Side chain replacements in a minibinder against WD repeat-containing protein 36-like

The target is WD repeat-containing protein 36-like.

Target sequence: MLVFASYDNVLQAFARNKEVVHTYEGHKAKIHLLLPFGDHVISVDTANVLIVWDIQSEEEYLQMDFDKAIFAVSAILHPSTYLNKILLGSEQGSLQLWNIKS

Starting binder sequence: GYVLREVFLDQPGPPSEEIMEIIPSLALPYFELIERYGPNEEVKREIARILAEKVLEALRSFGIRKVKVRIKTPSSDVSYEVS

Predicted complex (target, then binder):
Amino acid sequence: MLVFASYDNVLQAFARNKEVVHTYEGHKAKIHLLLPFGDHVISVDTANVLIVWDIQSEEEYLQMDFDKAIFAVSAILHPSTYLNKILLGSEQGSLQLWNIKS
Amino acid sequence: GYVLREVFLDQPGPPSEEIMEIIPSLALPYFELIERYGPNEEVKREIARILAEKVLEALRSFGIRKVKVRIKTPSSDVSYEVS
């Protein structure tokens, strides 16, 4: 079982004994949202950059740069009934549904 | 390439937690239809129409009066708005 937490622009995974087992570096701004999702973890920074990480390899699977004026990411949800899908919510009131694995 | 499916509501500010829970249950079956029928623009536009209508119907009690659905794929960027 892994616990994910961020400090500034760095995301880390921790084992039960508080030992750091993974470090994910790539964000240039402070991380403010994160969501573990299957074999991935998703993080969003205050510059509105979203990165999907492969948990085990620590590599970026996907990066999306959102225009803050159009879609300032404010929420991430994984629908429990569907694999490989996430819902993003914005400060502007719009929502986007994404397939992560395809 | 990436497939964007966007639902736009006429409310100011971020969608509530209740709306964030409702939208996937409505939208995901239509999401699967897009994958099944491929890049046909007319089909995407029809799906956008149907989903916009269903979302508006489901969310009227939350004060939503207008819904726009956008489906963007590498081959097309279609939208439908209902009020």

All structures, and all gains, losses and neutral effects, are computed rather than measured.

The first step makes three replacements in the binder: R5I, P24L and L28A. In our computational screen, they are predicted to strengthen binding. The starting design has no reliable placement on the target, but now I5, in the binder's first strand, forms a backbone hydrogen bond with target L97. In the first helix, L24 rests against target P79, L87 and L97, and A28 against target Y82 and K85. Removing a helical proline plausibly helps, though the credit cannot be divided. This variant becomes the incumbent, the best design so far and the basis for further replacements.

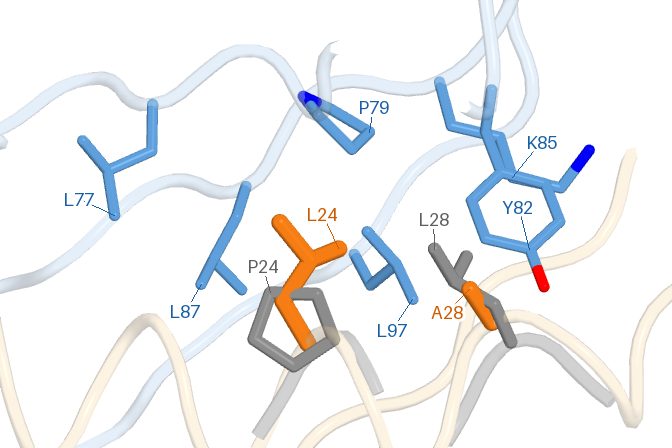
L28A and P24L near target P79, Y82, K85, L87 and L97, with old side chains gray, new ones orange and target residues blue. Only one of the repeated predictions is pictured each time, with dashes for its possible hydrogen bonds; the text follows the consensus of the predictions, so the two can differ.

Carrying M20Y, the binder is predicted to bind far worse than the incumbent. M20 reaches from the helix into a hydrophobic patch of target A75, L77, L87 and L95. With tyrosine no convincing complex forms, perhaps because a rigid ring cannot follow the contours that flexible methionine does.

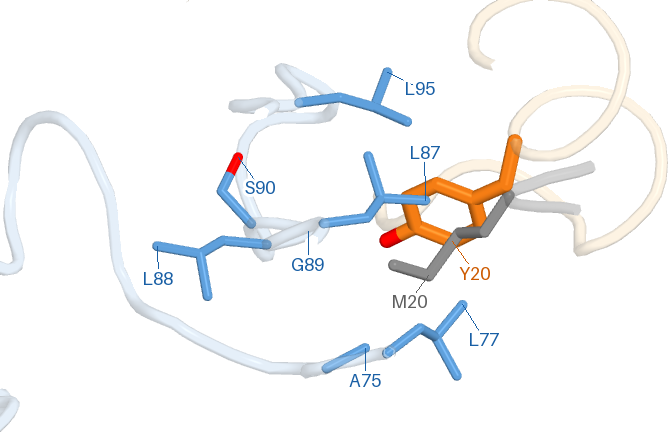
M20Y among target A75, L77, L87 and L95.

Introduced into this binder, A27V is a roughly neutral change for predicted binding. Alanine at this helix position only grazes target L97, whereas valine packs against it. The added contact brings no evident benefit, so A27 stays.

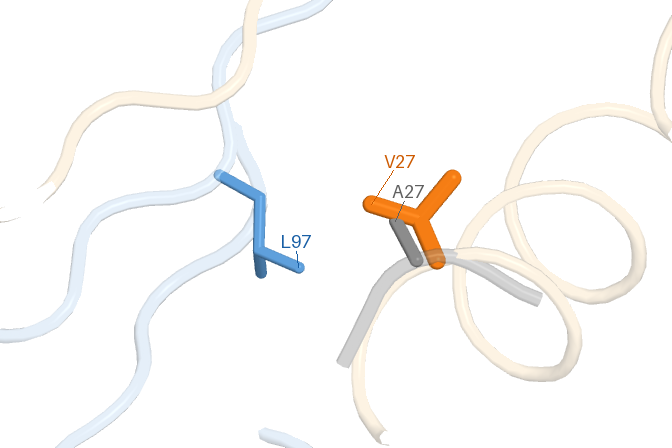
A27V beside target L97.

Following A28R, predicted affinity decreases relative to the incumbent. A28 fits against target Y82 and K85, and arginine leaves the binder's placement uncertain. A long, positive side chain probably crowds this spot and may repel the lysine.

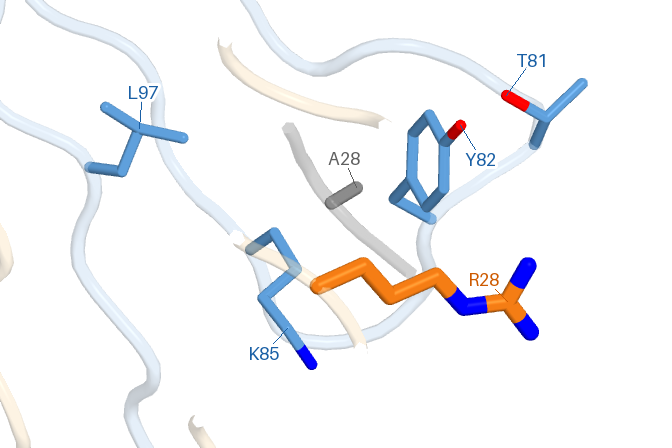
A28R near target T81, Y82, K85 and L97.

The next step pairs V7E with A28W, and is predicted to weaken binding greatly. In the incumbent, V7 pairs its backbone with target L95; the variant has no dependable binding geometry. Tryptophan may be too large beside target Y82 and K85, and glutamate suits a strand less well than valine.

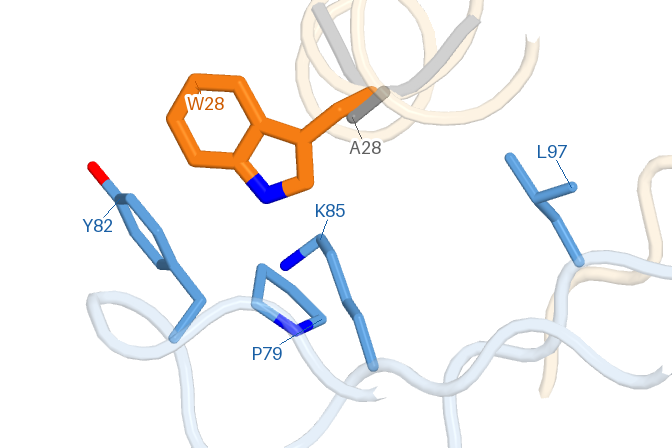
A28W near target P79, Y82, K85 and L97.

With E6L and E17M, the binder is expected to bind much worse than the incumbent. Strand residue E6 lies against target Q96 and hydrogen bonds to it, while helix residue E17 only brushes target L77. The variant finds no clear position. Loss of the hydrogen bond is a plausible cause, but is not tested alone.

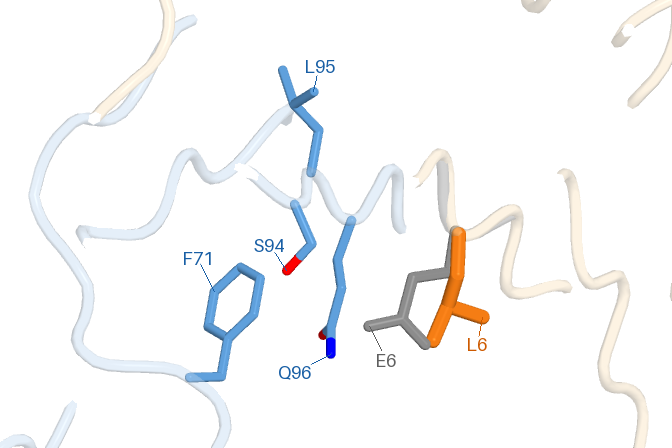
E6L laid onto the incumbent's pose, near target F71, S94, L95 and Q96.

Introduced together, I5N and A28V are a large setback for predicted binding. I5 pairs with the backbone of target L97 and A28 meets target Y82 and K85, an arrangement no longer modelled reliably. Asparagine may weaken the strand, or branched valine may fit poorly where alanine sits.

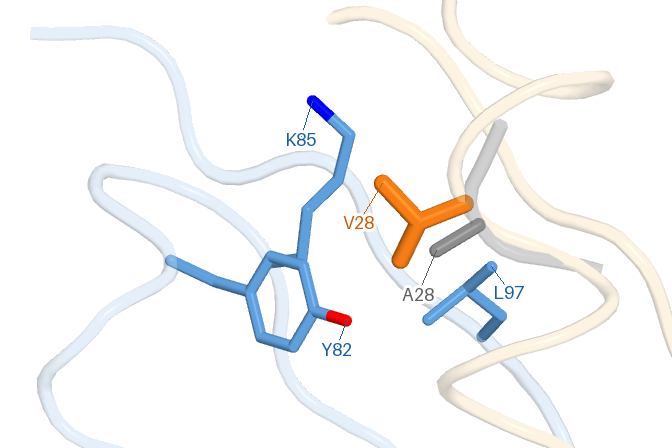
A28V beside target Y82, K85 and L97.

After G13L, M20F and F31S, computed affinity falls sharply. In the incumbent, loop residue G13 skims target S90 through G93, M20 occupies the hydrophobic patch, and helix residue F31 covers target K85, L97, W98 and N99. The variant has no settled placement, which could reflect a stiffer loop, an ill-fitting ring or lost packing.

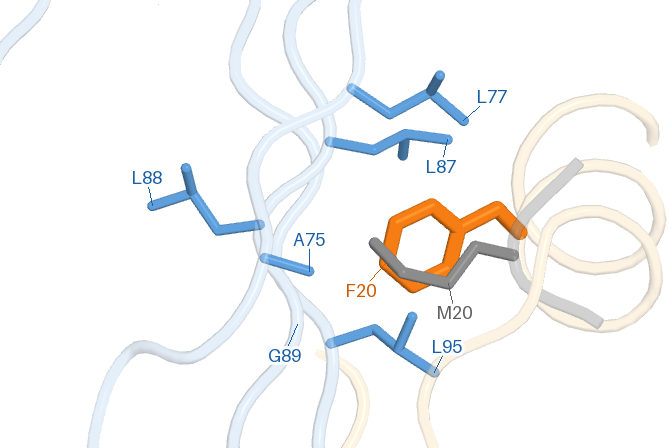
M20F among target A75, L77, L87 and L95.

In the screen, E6N with L24P is predicted to weaken binding severely. E6 bonds to target Q96 and L24 contacts target P79, L87 and L97, but the variant cannot be placed with confidence. Proline, also present in the starting design, probably disturbs the helix and offers less hydrophobic surface, although E6N may contribute.

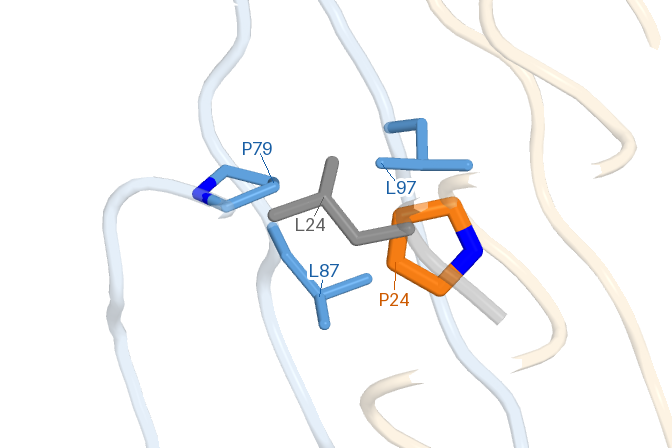
L24P near target P79, L87 and L97.

Carrying M20L alone, the binder is modelled as binding far worse than the incumbent. Leucine is hydrophobic and similar in size to methionine, yet the well-defined fit against target A75, L77, L87 and L95 disappears. Together with the aromatic variants, this suggests that the patch needs a flexible, unbranched chain.

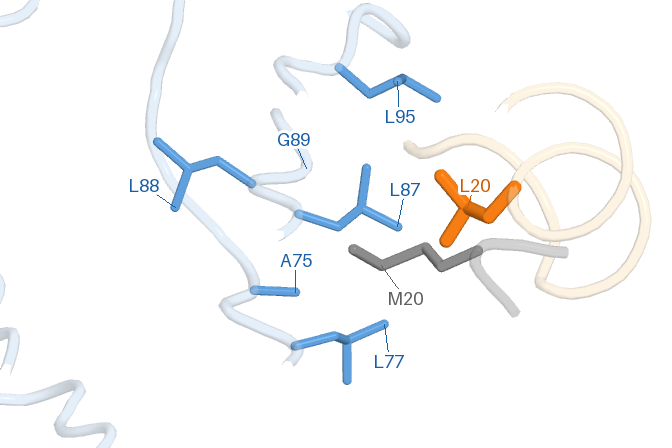
M20L among target A75, L77, L87 and L95.

Made together, L24D and F31K are a major setback for predicted binding. Both put charges where hydrophobic side chains meet target L97 and its neighbours, and no credible complex results. Aspartate would be costly to bury against target P79 and L87, and lysine may repel target K85.

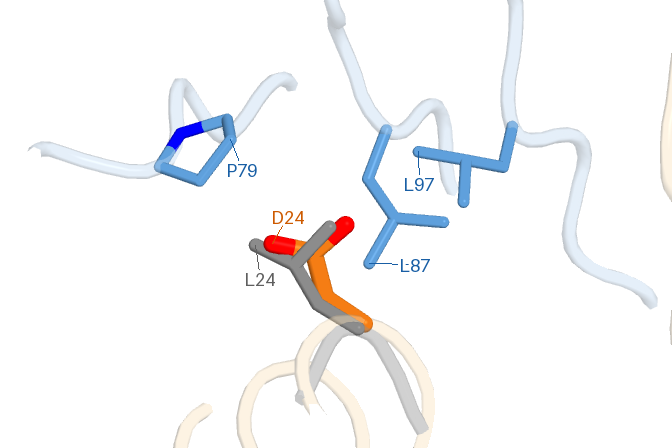
L24D laid onto the incumbent's pose, near target P79, L87 and L97.

Following I5V, E21D and A28G, predicted affinity decreases. V5 keeps the backbone bond to target L97, and D21 in the helix, like E21, scarcely reaches target L77. The visible difference is at G28, which only brushes target Y82, K85 and L97. Looser packing or a more flexible helix may be responsible, though glycine is not tested separately.

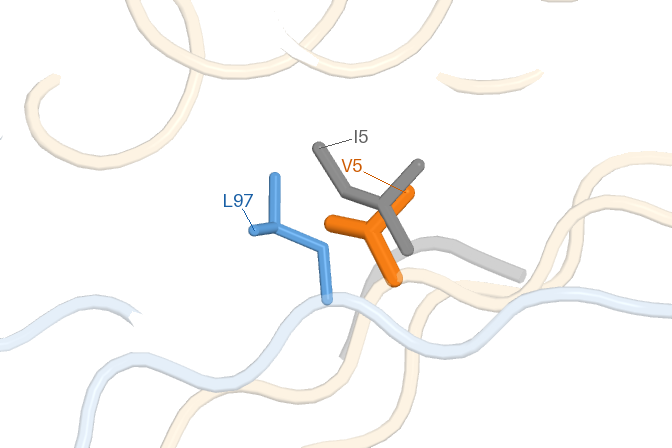
I5V beside target L97.

The combination of E6D, E21P and I23H is predicted to weaken binding greatly. In the incumbent, E6 bonds to target Q96, E21 lies near target L77 and helix residue I23 leans on target L95. The variant's position is unresolved. Shorter reach at position 6, a helical proline and a polar ring against leucine are all possible causes.

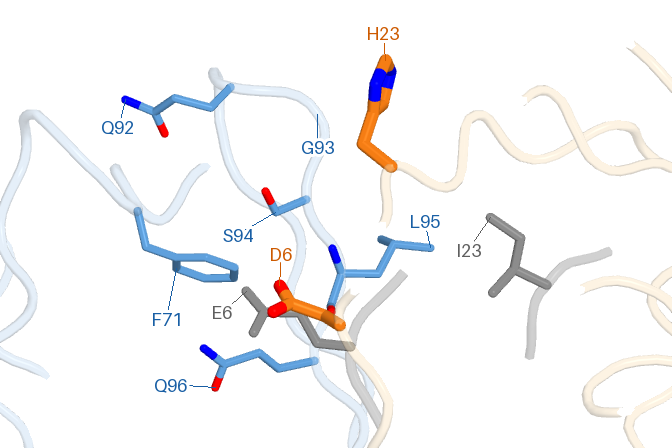
E6D and I23H near target S94, L95 and Q96.

Carrying P12I, the binder is predicted to bind better than the incumbent. Neither residue at this loop position makes a lasting contact with the target, so the contacts do not explain the gain. P12I is carried forward in the new incumbent.

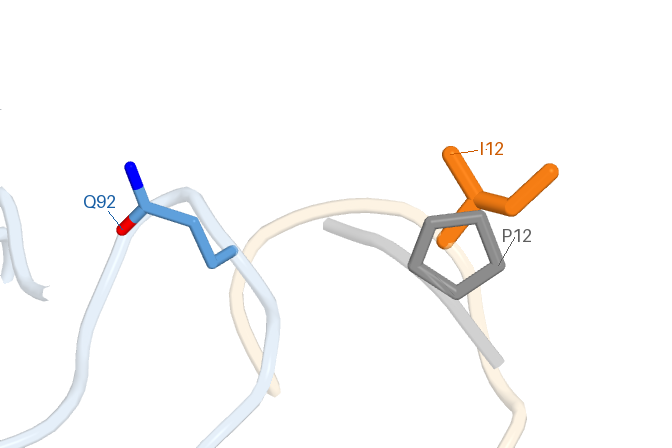
P12I with target Q92.

Introduced into this incumbent, G13L, E21V and E35L are a large setback for computed binding. Beforehand, G13 skims target S90 through G93, E21 rests on target L77, and helix residue E35 hydrogen bonds to target N99. Afterwards no reliable arrangement emerges. Leucine's side chain cannot make that bond, but the other replacements may matter too.

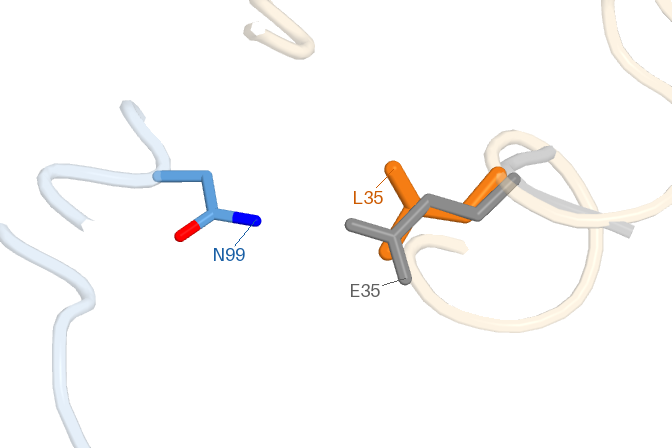
E35L laid onto the incumbent's pose, beside target N99.

With L4V, V7I and M20F, predicted affinity drops steeply. In the incumbent's strand, L4 lies against target Q96 and W98 and V7 pairs with target L95, while M20's patch now includes target G89. The variant lacks a defined binding mode. Phenylalanine is a likely culprit given the other results at position 20, although the strand changes cannot be cleared.

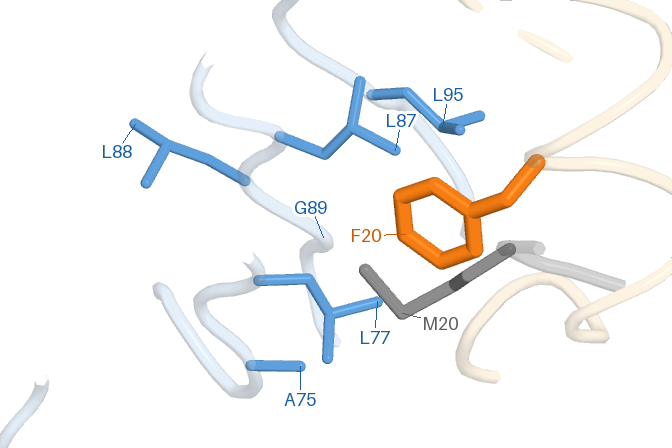
M20F near target A75, L77, L87, G89 and L95.

In the screen, I23V with F31Q is predicted to strengthen binding greatly. V23 keeps the contact with target L95. Q31 gives up the ring's packing against target W98 and N99, but still meets L97 and hydrogen bonds to target K85 and the backbone of L97. Binder E32 gains packing and a salt bridge with target K85, and E35 settles against target N99, while binder Y2 and E6 lose packing with target W98 and Q96, respectively. The new polar network plausibly drives the gain, though neither replacement is isolated. Both enter the incumbent.

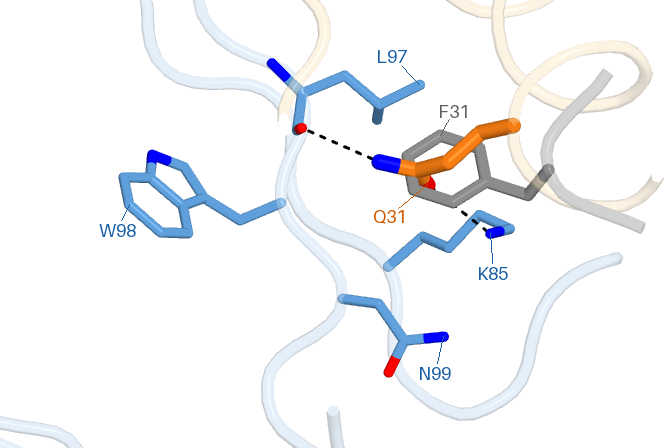
F31Q near target K85, L97, W98 and N99.

Carrying L4F and E35T, the binder is expected to bind far worse than this incumbent. F4 contacts target Q96 and W98 as leucine does, and binder Y2 and E6 regain their packing. However, E35 has a salt bridge with target K85 and a hydrogen bond to target N99, whereas short, uncharged T35 merely grazes N99. That loss probably outweighs the recovered packing, though L4F may share the blame.

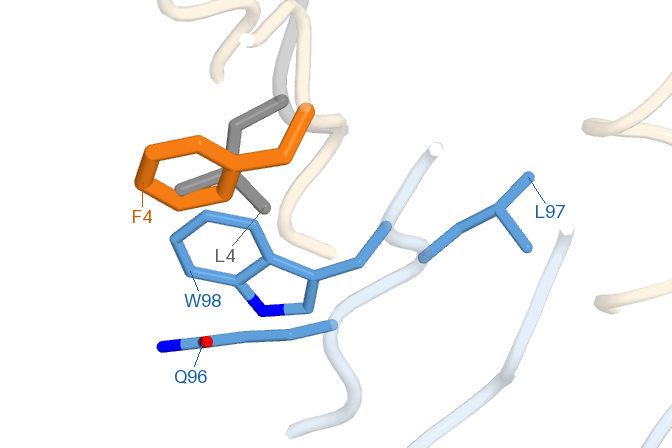
L4F beside target Q96, L97 and W98.

The best design of the series carries R5I, P12I, I23V, P24L, L28A and F31Q, and is predicted to bind far better than the start.

Its sequence: GYVLIEVFLDQIGPPSEEIMEIVLSLAAPYQELIERYGPNEEVKREIARILAEKVLEALRSFGIRKVKVRIKTPSSDVSYEVS

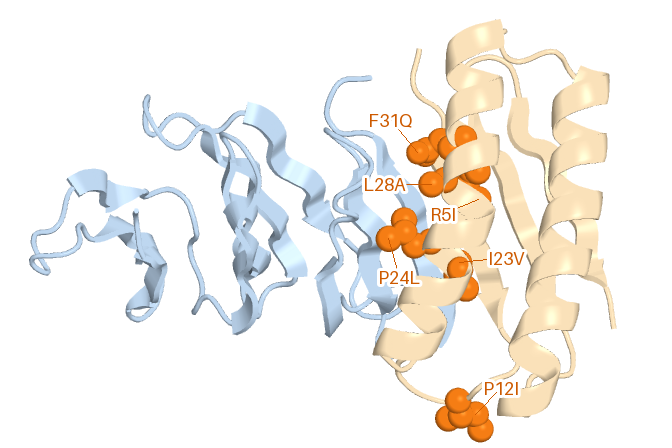
The whole final complex, with the target pale blue, the binder pale orange and side chains that differ from the start as orange spheres.

The predictions favor a binder that pairs a strand with the target's backbone and lays a helix alongside. Binder I5 and V7 hydrogen bond to target L97 and L95, and G13 adds a backbone bond to target G93. Strand-forming residues at 5 and 7 and glycine at 13 appear to suit this arrangement, supported by leucine at 4 against target W98 and glutamate at 6 bonding to target Q96. Isoleucine is preferred to proline at 12, for reasons the contacts do not reveal.

Along the helix, the predictions favor hydrophobic residues first: unbranched methionine at 20, aliphatic side chains at 23 and 24, and small alanine at 28. Polar residues follow, with Q31, E32 and E35 gathered around target K85 and N99. The clearest things to avoid are leucine or an aromatic ring at 20 and arginine at 28. Combined replacements also argue, less directly, against other bulky residues or glycine at 28, proline in the helix, a charge at 24, and giving up the glutamates at 6 and 35.